The target was a sulfurtransferase from Actinomycetes.

Target sequence: MGVNYMVVAMDPTQQMIDAEAFLQAAQRRWPGCQAVVEDPATHISDATVVSPPDAPPFSVIHFPDNRFITTDAHPQVAAEIAAWIRSLHPDPSLVLWYTDEGFTGHTVLTPGITPTQIDHQWVDHRDHDPYTEYPQYVY

Starting minibinder sequence: MEEIRREFNRLLELLKKKIKTSPAEAYPVVLFLGDVLREVPSEYLDEFFQEIIDTIEENSGGKGEALKPSARFHYNMVKKAR

Here is the predicted structure of the unmutated complex.
């Protein structure tokens, strides 16, 4: 099973919330979800959220250096997850990208961004070179 | 340069392992490899990138097909900054 969508802190000196805060926020967002602390002996990821049993299945996976959160949700739900993740980070200087597993495009997640805006503001890397059009987000 | 090579090799070995045992976890490893590429001197950048691609091809067995485009994206970002 491959990863479909991701939220990434593109600046390697920046971080998103940690695993404990991520799990707590997820339990508030999806009552009834499975919130799992992963064993570092067996997983690179440190926390996994699985959708509630009465909802369509998806997972959201958090990673230890707090730069990377992934989801296998379908696009509409993935955009909702990305907006939710952005809402947990009020600092406007935090540079978060919503992207797919192949980095074929991205949306810059600005504070207050909505799922509709995430979809509408998607930049397809086949049509737009992110380095030349968005140099402030390229290292 | 020795420190860069050691960290790069550590991440490549981790990538090999994760491609086989937990493909979903391989994508963050490719991201971390991209971070290392930012520090690789220009004359070695293509060599390091090819090592990532070879590692994916040798270990994927057709799984994780987005790993190569992901790696190429990070390589292009680094190469174009130079």
């Amino acid at each position: 099973m491959g990863v479909n969508y991701m939220v990434v802190a593109m600046d390697p000196t920046q971080q998103m919330i940690d695993a404990e805060a991520f799990l707590q926020a997820a339990q508030r967002r999806w009552p009834g979800c499975q919130a799992v602390v992963e064993d570092p002996a067996t997983h690179i990821s440190d926390a996994t959220v699985v959708s509630p049993p009465d909802a369509p299945p998806f997972s959201v996976i958090h990673f230890p250096d707090n730069r990377f959160i992934t989801t296998d949700a379908h696009p509409q739900v993935a955009a909702e997850i990305a907006a939710w993740i952005r809402s947990l980070h009020p600092d406007p200087s935090l540079v978060l990208w919503y992207t797919d597993e192949g980095f074929t495009g991205h949306t810059v997640l600005t504070p207050g961004i909505t799922p509709t805006q995430i979809d509408h503001q998607w930049v397809d890397h086949r049509d737009h070179d992110p380095y030349t059009e968005y140099p402030q987000y390229v290292y | 340069m020795e420190e860069i090579r050691r960290e790069f090799n550590r991440l490549l070995e981790l990538l090999k392992k994760k491609i086989k045992t937990s493909p979903a976890e391989a994508y963050p490893v490719v991201l971390f490899l991209g971070d290392v590429l930012r520090e690789v001197p220009s004359e070695y950048l293509d060599e390091f990138f090819q090592e990532i691609i070879d590692t994916i091809e040798e270990n994927s067995g057709g799984k994780g097909e987005a790993l190569k485009p992901s790696a190429r994206f990070h390589y292009n970002m680094v190469k174009k900054a130079r």

Every structure and every effect on binding described here came from computation, not experiment.

The first variant put R38F into helix 2 of the starting binder, the initial template, and was predicted to hurt binding. R38 had rested against target Y139. Although phenylalanine can pair with a tyrosine ring, the variant could not be placed reliably on the target.

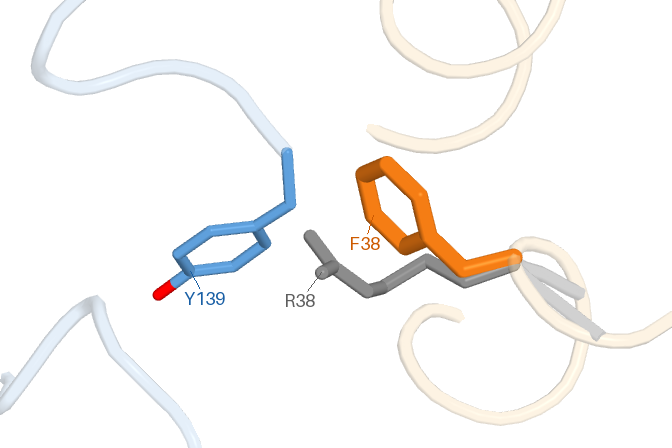
Binder swap R38F beside target Y139, overlaid on the template's pose, with the old side chain gray, the new one orange and target residues blue. The close-ups each come from a single predicted structure, whose polar contacts are dashed; the text goes by what most predictions agree on, which may be fewer bonds.

In silico, E25I in helix 2 lowered affinity. E25 had lain against target H43 and I44, hydrogen bonding to the backbone of I44 and S45 and to the S45 side chain. Isoleucine's short, branched side chain cannot form such bonds and may have offered too little packing in return.

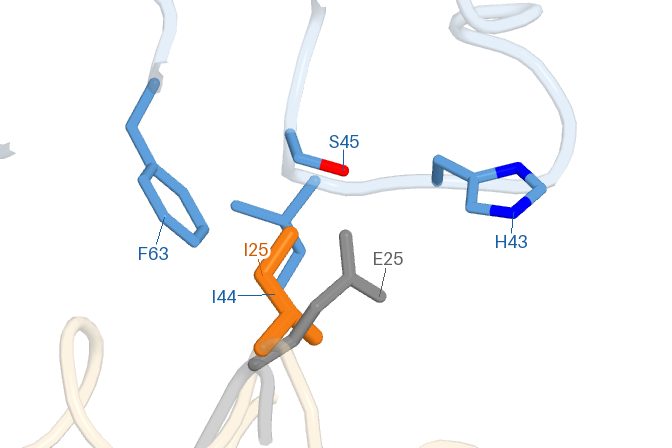
E25I overlaid on the template's pose, with target H43, I44, S45 and F63.

The R38P form of the binder was predicted to grip the target less tightly, and its placement was uncertain. Proline removed the side chain that had met target Y139 and may also have strained helix 2. With both replacements faring worse, arginine's long, flexible chain seemed useful here.

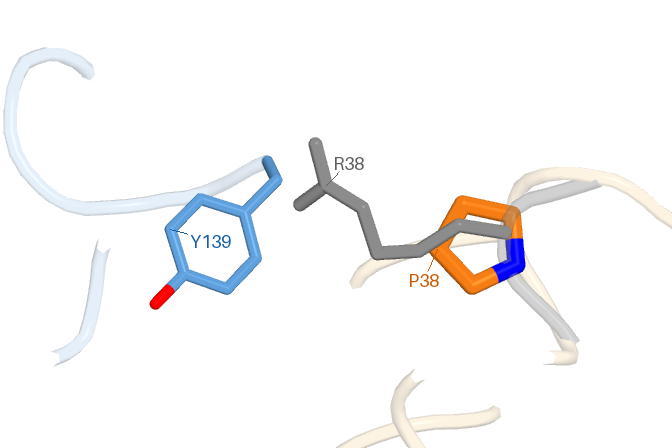
R38P overlaid on the template's pose, with target Y139.

E25N was tried next, and modelled binding dropped. No dependable binding mode emerged. Asparagine can hydrogen bond but is shorter than glutamate, so it perhaps fell short of the target's H43 to S45 loop.

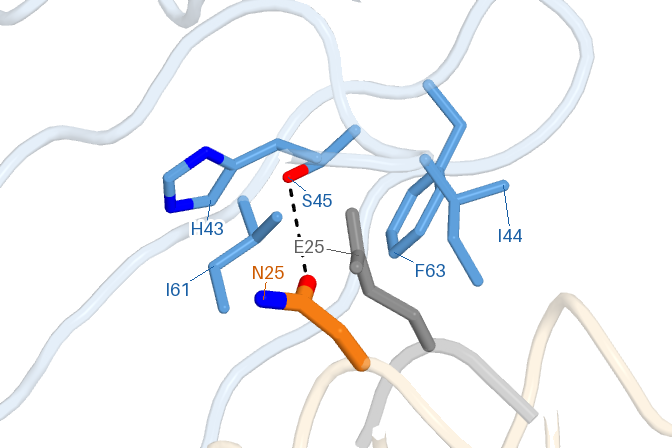
E25N with target H43, I44, S45, I61 and F63.

Binding was computed for P28D in helix 2, which hurt it badly. P28 had sat against target F63 and F68, whereas the variant found no clear seat. Burying a carboxylate against those rings would probably cost it its water without supplying a partner.

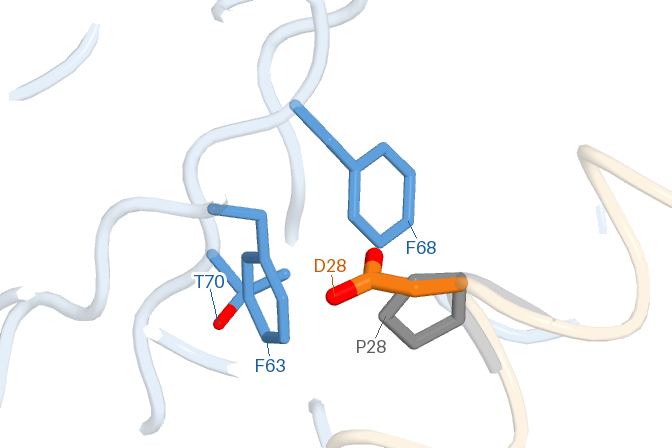
P28D overlaid on the template's pose, with target F63, F68 and T70.

At the same position, P28Y raised predicted affinity. Tyrosine kept the contacts with target F63 and F68, extended to I44 and D65, and hydrogen bonded to D65, while binder E25 gained contact with target F63. An aromatic ring with a polar tip apparently suited this greasy patch and its polar rim. This variant became the template.

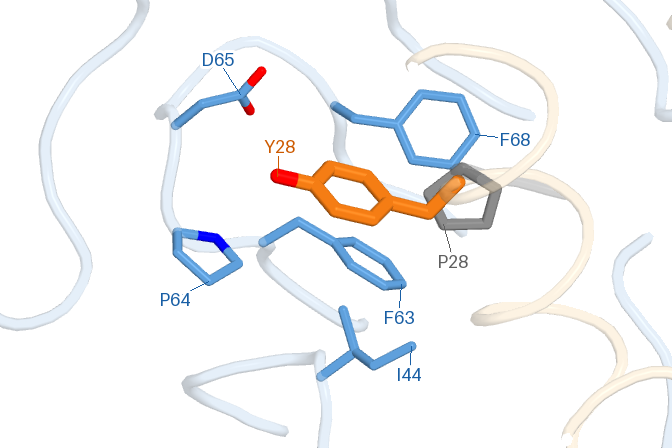
P28Y with target I44, F63, P64, D65 and F68.

The N76L form, altered in helix 4, was expected to hold the target far less tightly. N76 had touched target Y131. Leucine might seem a good partner for that ring, but the variant gave no trustworthy complex, and the old contact did not explain so large a loss.

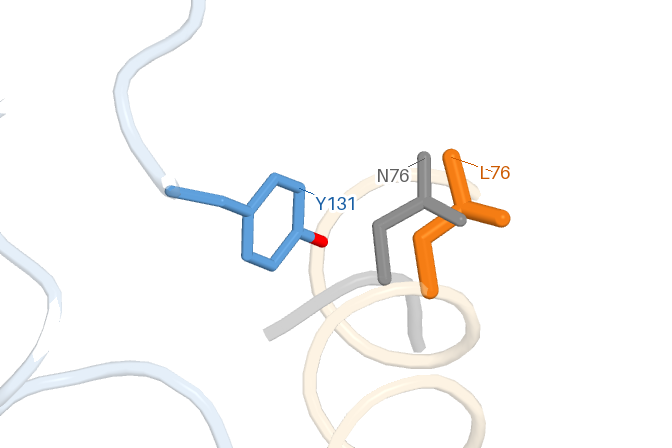
N76L with target Y131.

With A66S in helix 4, binding held steady in the model. Serine lay against target E101 as alanine had, and its hydroxyl added no hydrogen bond. Binder Y27 picked up target V3 and F68, and binder S70 met target F103, without net benefit. The template kept A66.

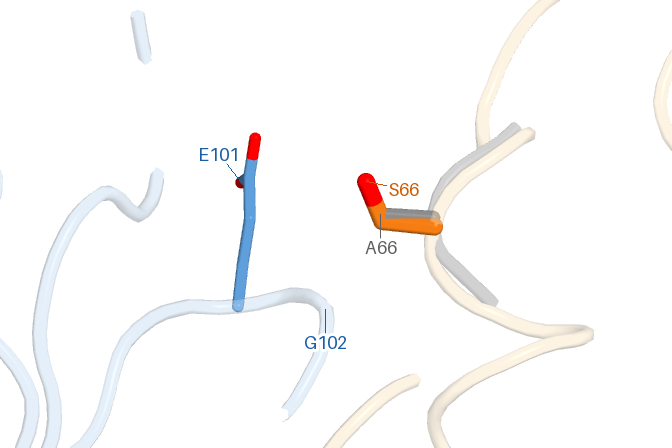
A66S with target E101 and G102.

Evaluation of P69S, also in helix 4, predicted that it helped binding. Serine preserved proline's contact with target G102 and added a hydrogen bond to its backbone, which glycine leaves accessible. Binder Y27 also gained target V3 and F68, and binder F73 gained target H125. The new bond, perhaps with a more relaxed helix, plausibly accounted for the improvement, and S69 joined the template.

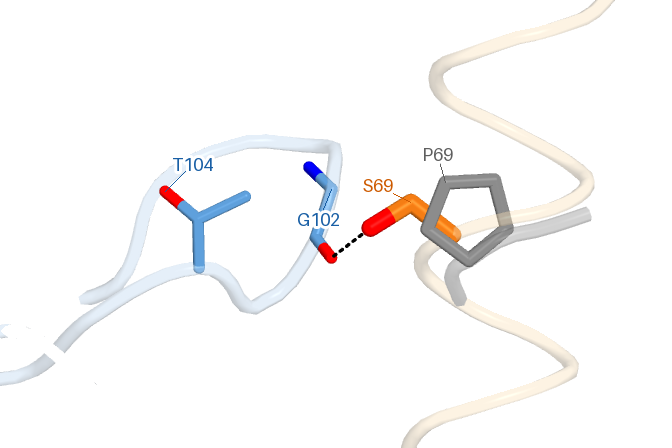
P69S with target G102 and T104.

In silico, K18T in helix 1 left affinity about where it was. Lysine had leaned on target I44, which the shorter threonine only grazed, suggesting that this contact contributed little. K18 stayed.

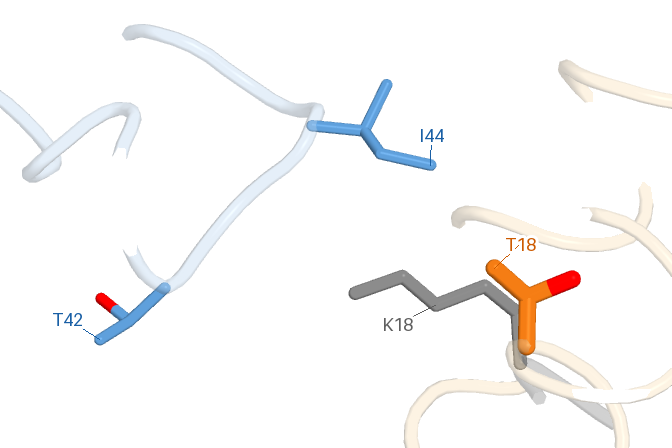
K18T with target T42 and I44.

The F73N form, changed in helix 4, had a far weaker predicted grip. F73 had nestled among target W97, F103 and H125, and without it the binder had no well-defined position. A small polar amide presumably could not fill that aromatic cluster.

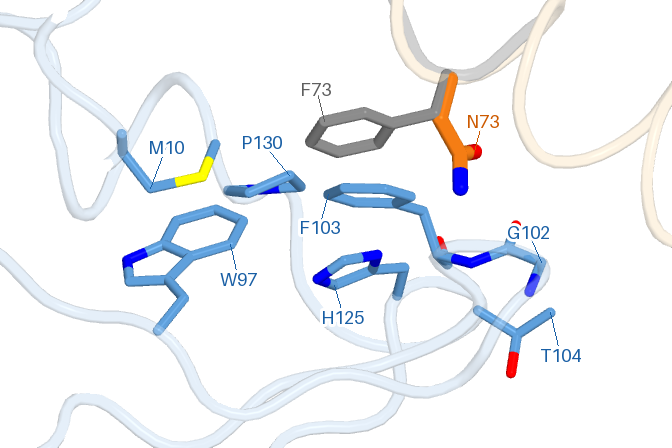
F73N overlaid on the template's pose, with target residues including W97, F103, H125 and P130.

When S69Y was tried, modelled binding fell. Tyrosine spread across target G102, F103 and T104 but gave up the hydrogen bond to the G102 backbone. Serine had now outdone both proline and tyrosine, so a well-placed hydroxyl seemed worth more here than broad contact.

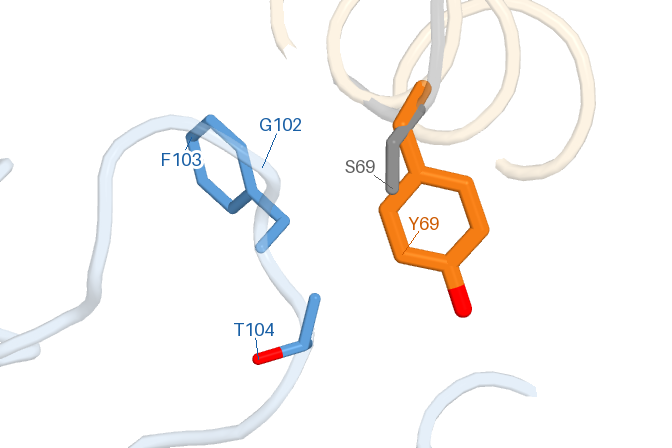
S69Y with target G102, F103 and T104.

Binding was computed for F32L in helix 2, which helped it greatly. Both side chains merely brushed target D65, and the contact gained lay elsewhere, a hydrogen bond from binder K18 to the backbone of target T42. The local contacts did not explain the size of the gain, although the smaller residue may have let the binder settle better. L32 was carried forward.

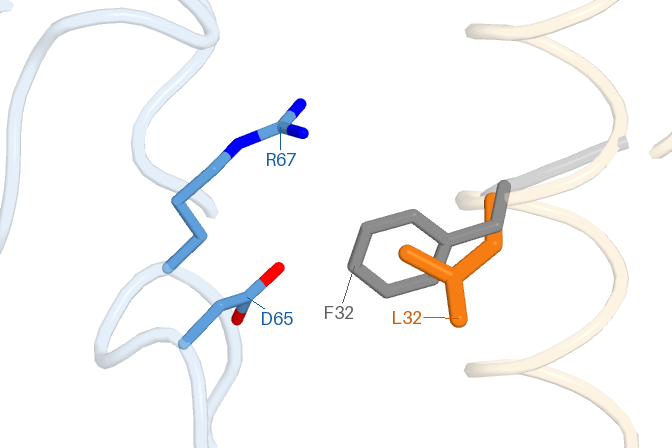
F32L with target D65 and R67.

M77L in helix 4 made little difference to predicted affinity. Leucine retained methionine's contacts with target Y131 and V138 but lost P130. Either hydrophobic chain seemed adequate, and the template kept M77.

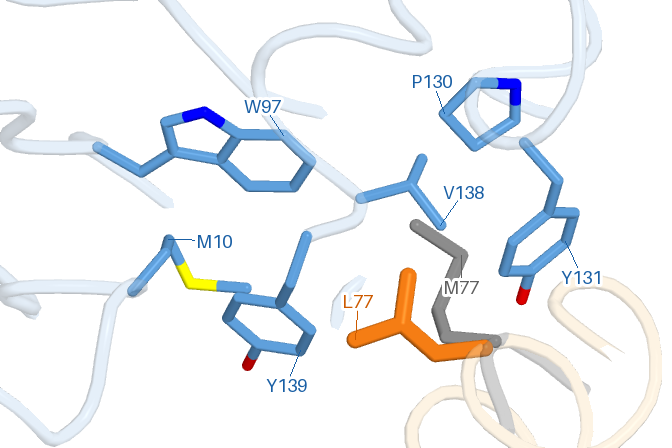
M77L with target residues including P130, Y131 and V138.

The form combining A24S, Y27S and L31W, all in helix 2, was predicted to grip more tightly. L31 had touched target V8 and F68; tryptophan kept both, reached R67 and F103, and hydrogen bonded to D65, as its ring NH allows. S27 lost tyrosine's contact with target V3, stayed against F68 and traded packing against E101 for a hydrogen bond. Binder position 24 made only glancing contact before and after.

Binder Y28 meanwhile shifted its hydrogen bond from the side chain of target D65 to its backbone, and binder E25 lost its bond to the target S45 side chain. No variant separated the three swaps, so none could be credited alone, and all entered the template.

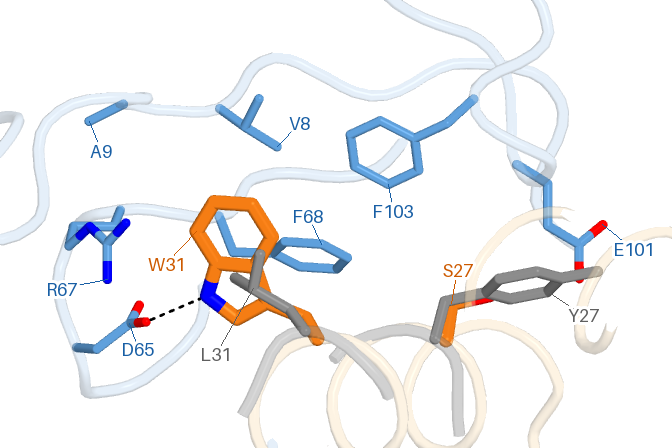
L31W and Y27S with target residues including V8, D65, R67, F68, E101 and F103.

E25F was tried, and binding held roughly level in the model. The ring covered target H43, I44, S45 and F63 without glutamate's hydrogen bonds to the backbone. Binder R38 moved from target Y139 to P12, while binder K18 and P23 let go of target T42 and G2, respectively. Broad packing may have made up for the lost bonds as the smaller isoleucine and asparagine had not, though those were tested on an earlier template. E25 was retained.

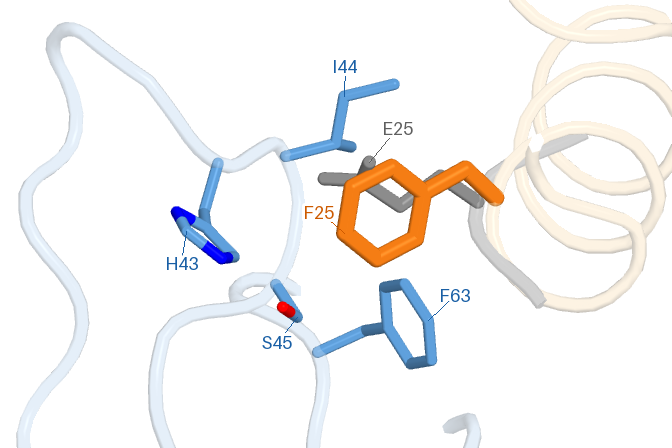
E25F with target H43, I44, S45 and F63.

Binding was evaluated for K80W in helix 4, which was predicted neither to help nor to hurt appreciably. In the template, lysine had contacted target Y131; tryptophan added T132, P135 and V138. The extra coverage apparently bought little, and the swap was not kept.

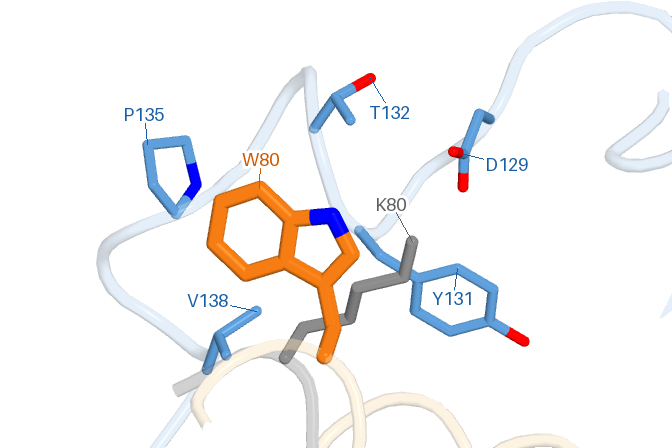
K80W with target D129, Y131, T132, P135 and V138.

The best design carried A24S, Y27S, P28Y, L31W, F32L and P69S. It was predicted to bind far better than the start, with a confidently modelled interface.

Final sequence: MEEIRREFNRLLELLKKKIKTSPSEASYVVWLLGDVLREVPSEYLDEFFQEIIDTIEENSGGKGEALKSSARFHYNMVKKAR

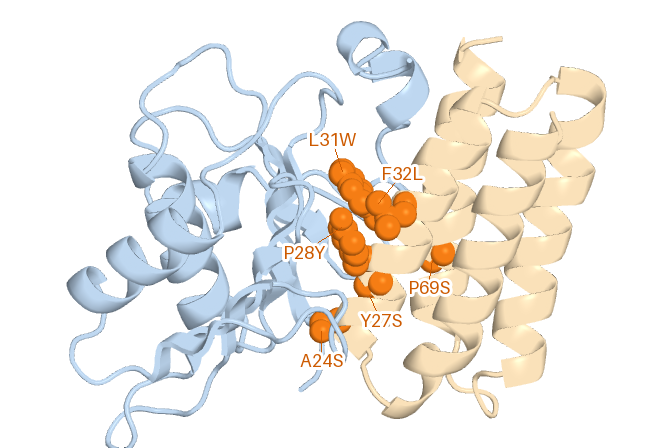
The whole final complex, with the target pale blue, the binder pale orange and side chains that differ from the start as orange spheres.

Overall, the predictions favored aromatic anchors on binder helices 2 and 4: tyrosine at 28 against target F63 and F68, and phenylalanine at 73 among target W97, F103 and H125. They also favored serine at 69, bonded to the target G102 backbone, leucine over phenylalanine at 32, and S24, S27 and W31 as a set. Binder position 25 did best with glutamate or phenylalanine along the target's H43 to S45 loop. R38 and N76 were better left in place, and the salt bridge from binder D35 to target R67 was present in the final design but never tested.

The swaps to avoid most were aspartate at 28, asparagine at 73 and leucine at 76, followed by isoleucine or asparagine at 25, phenylalanine or proline at 38, and tyrosine at 69. Binder positions 18, 66, 77 and 80 tolerated the swaps tried, and covering more of the target did not by itself improve predicted binding.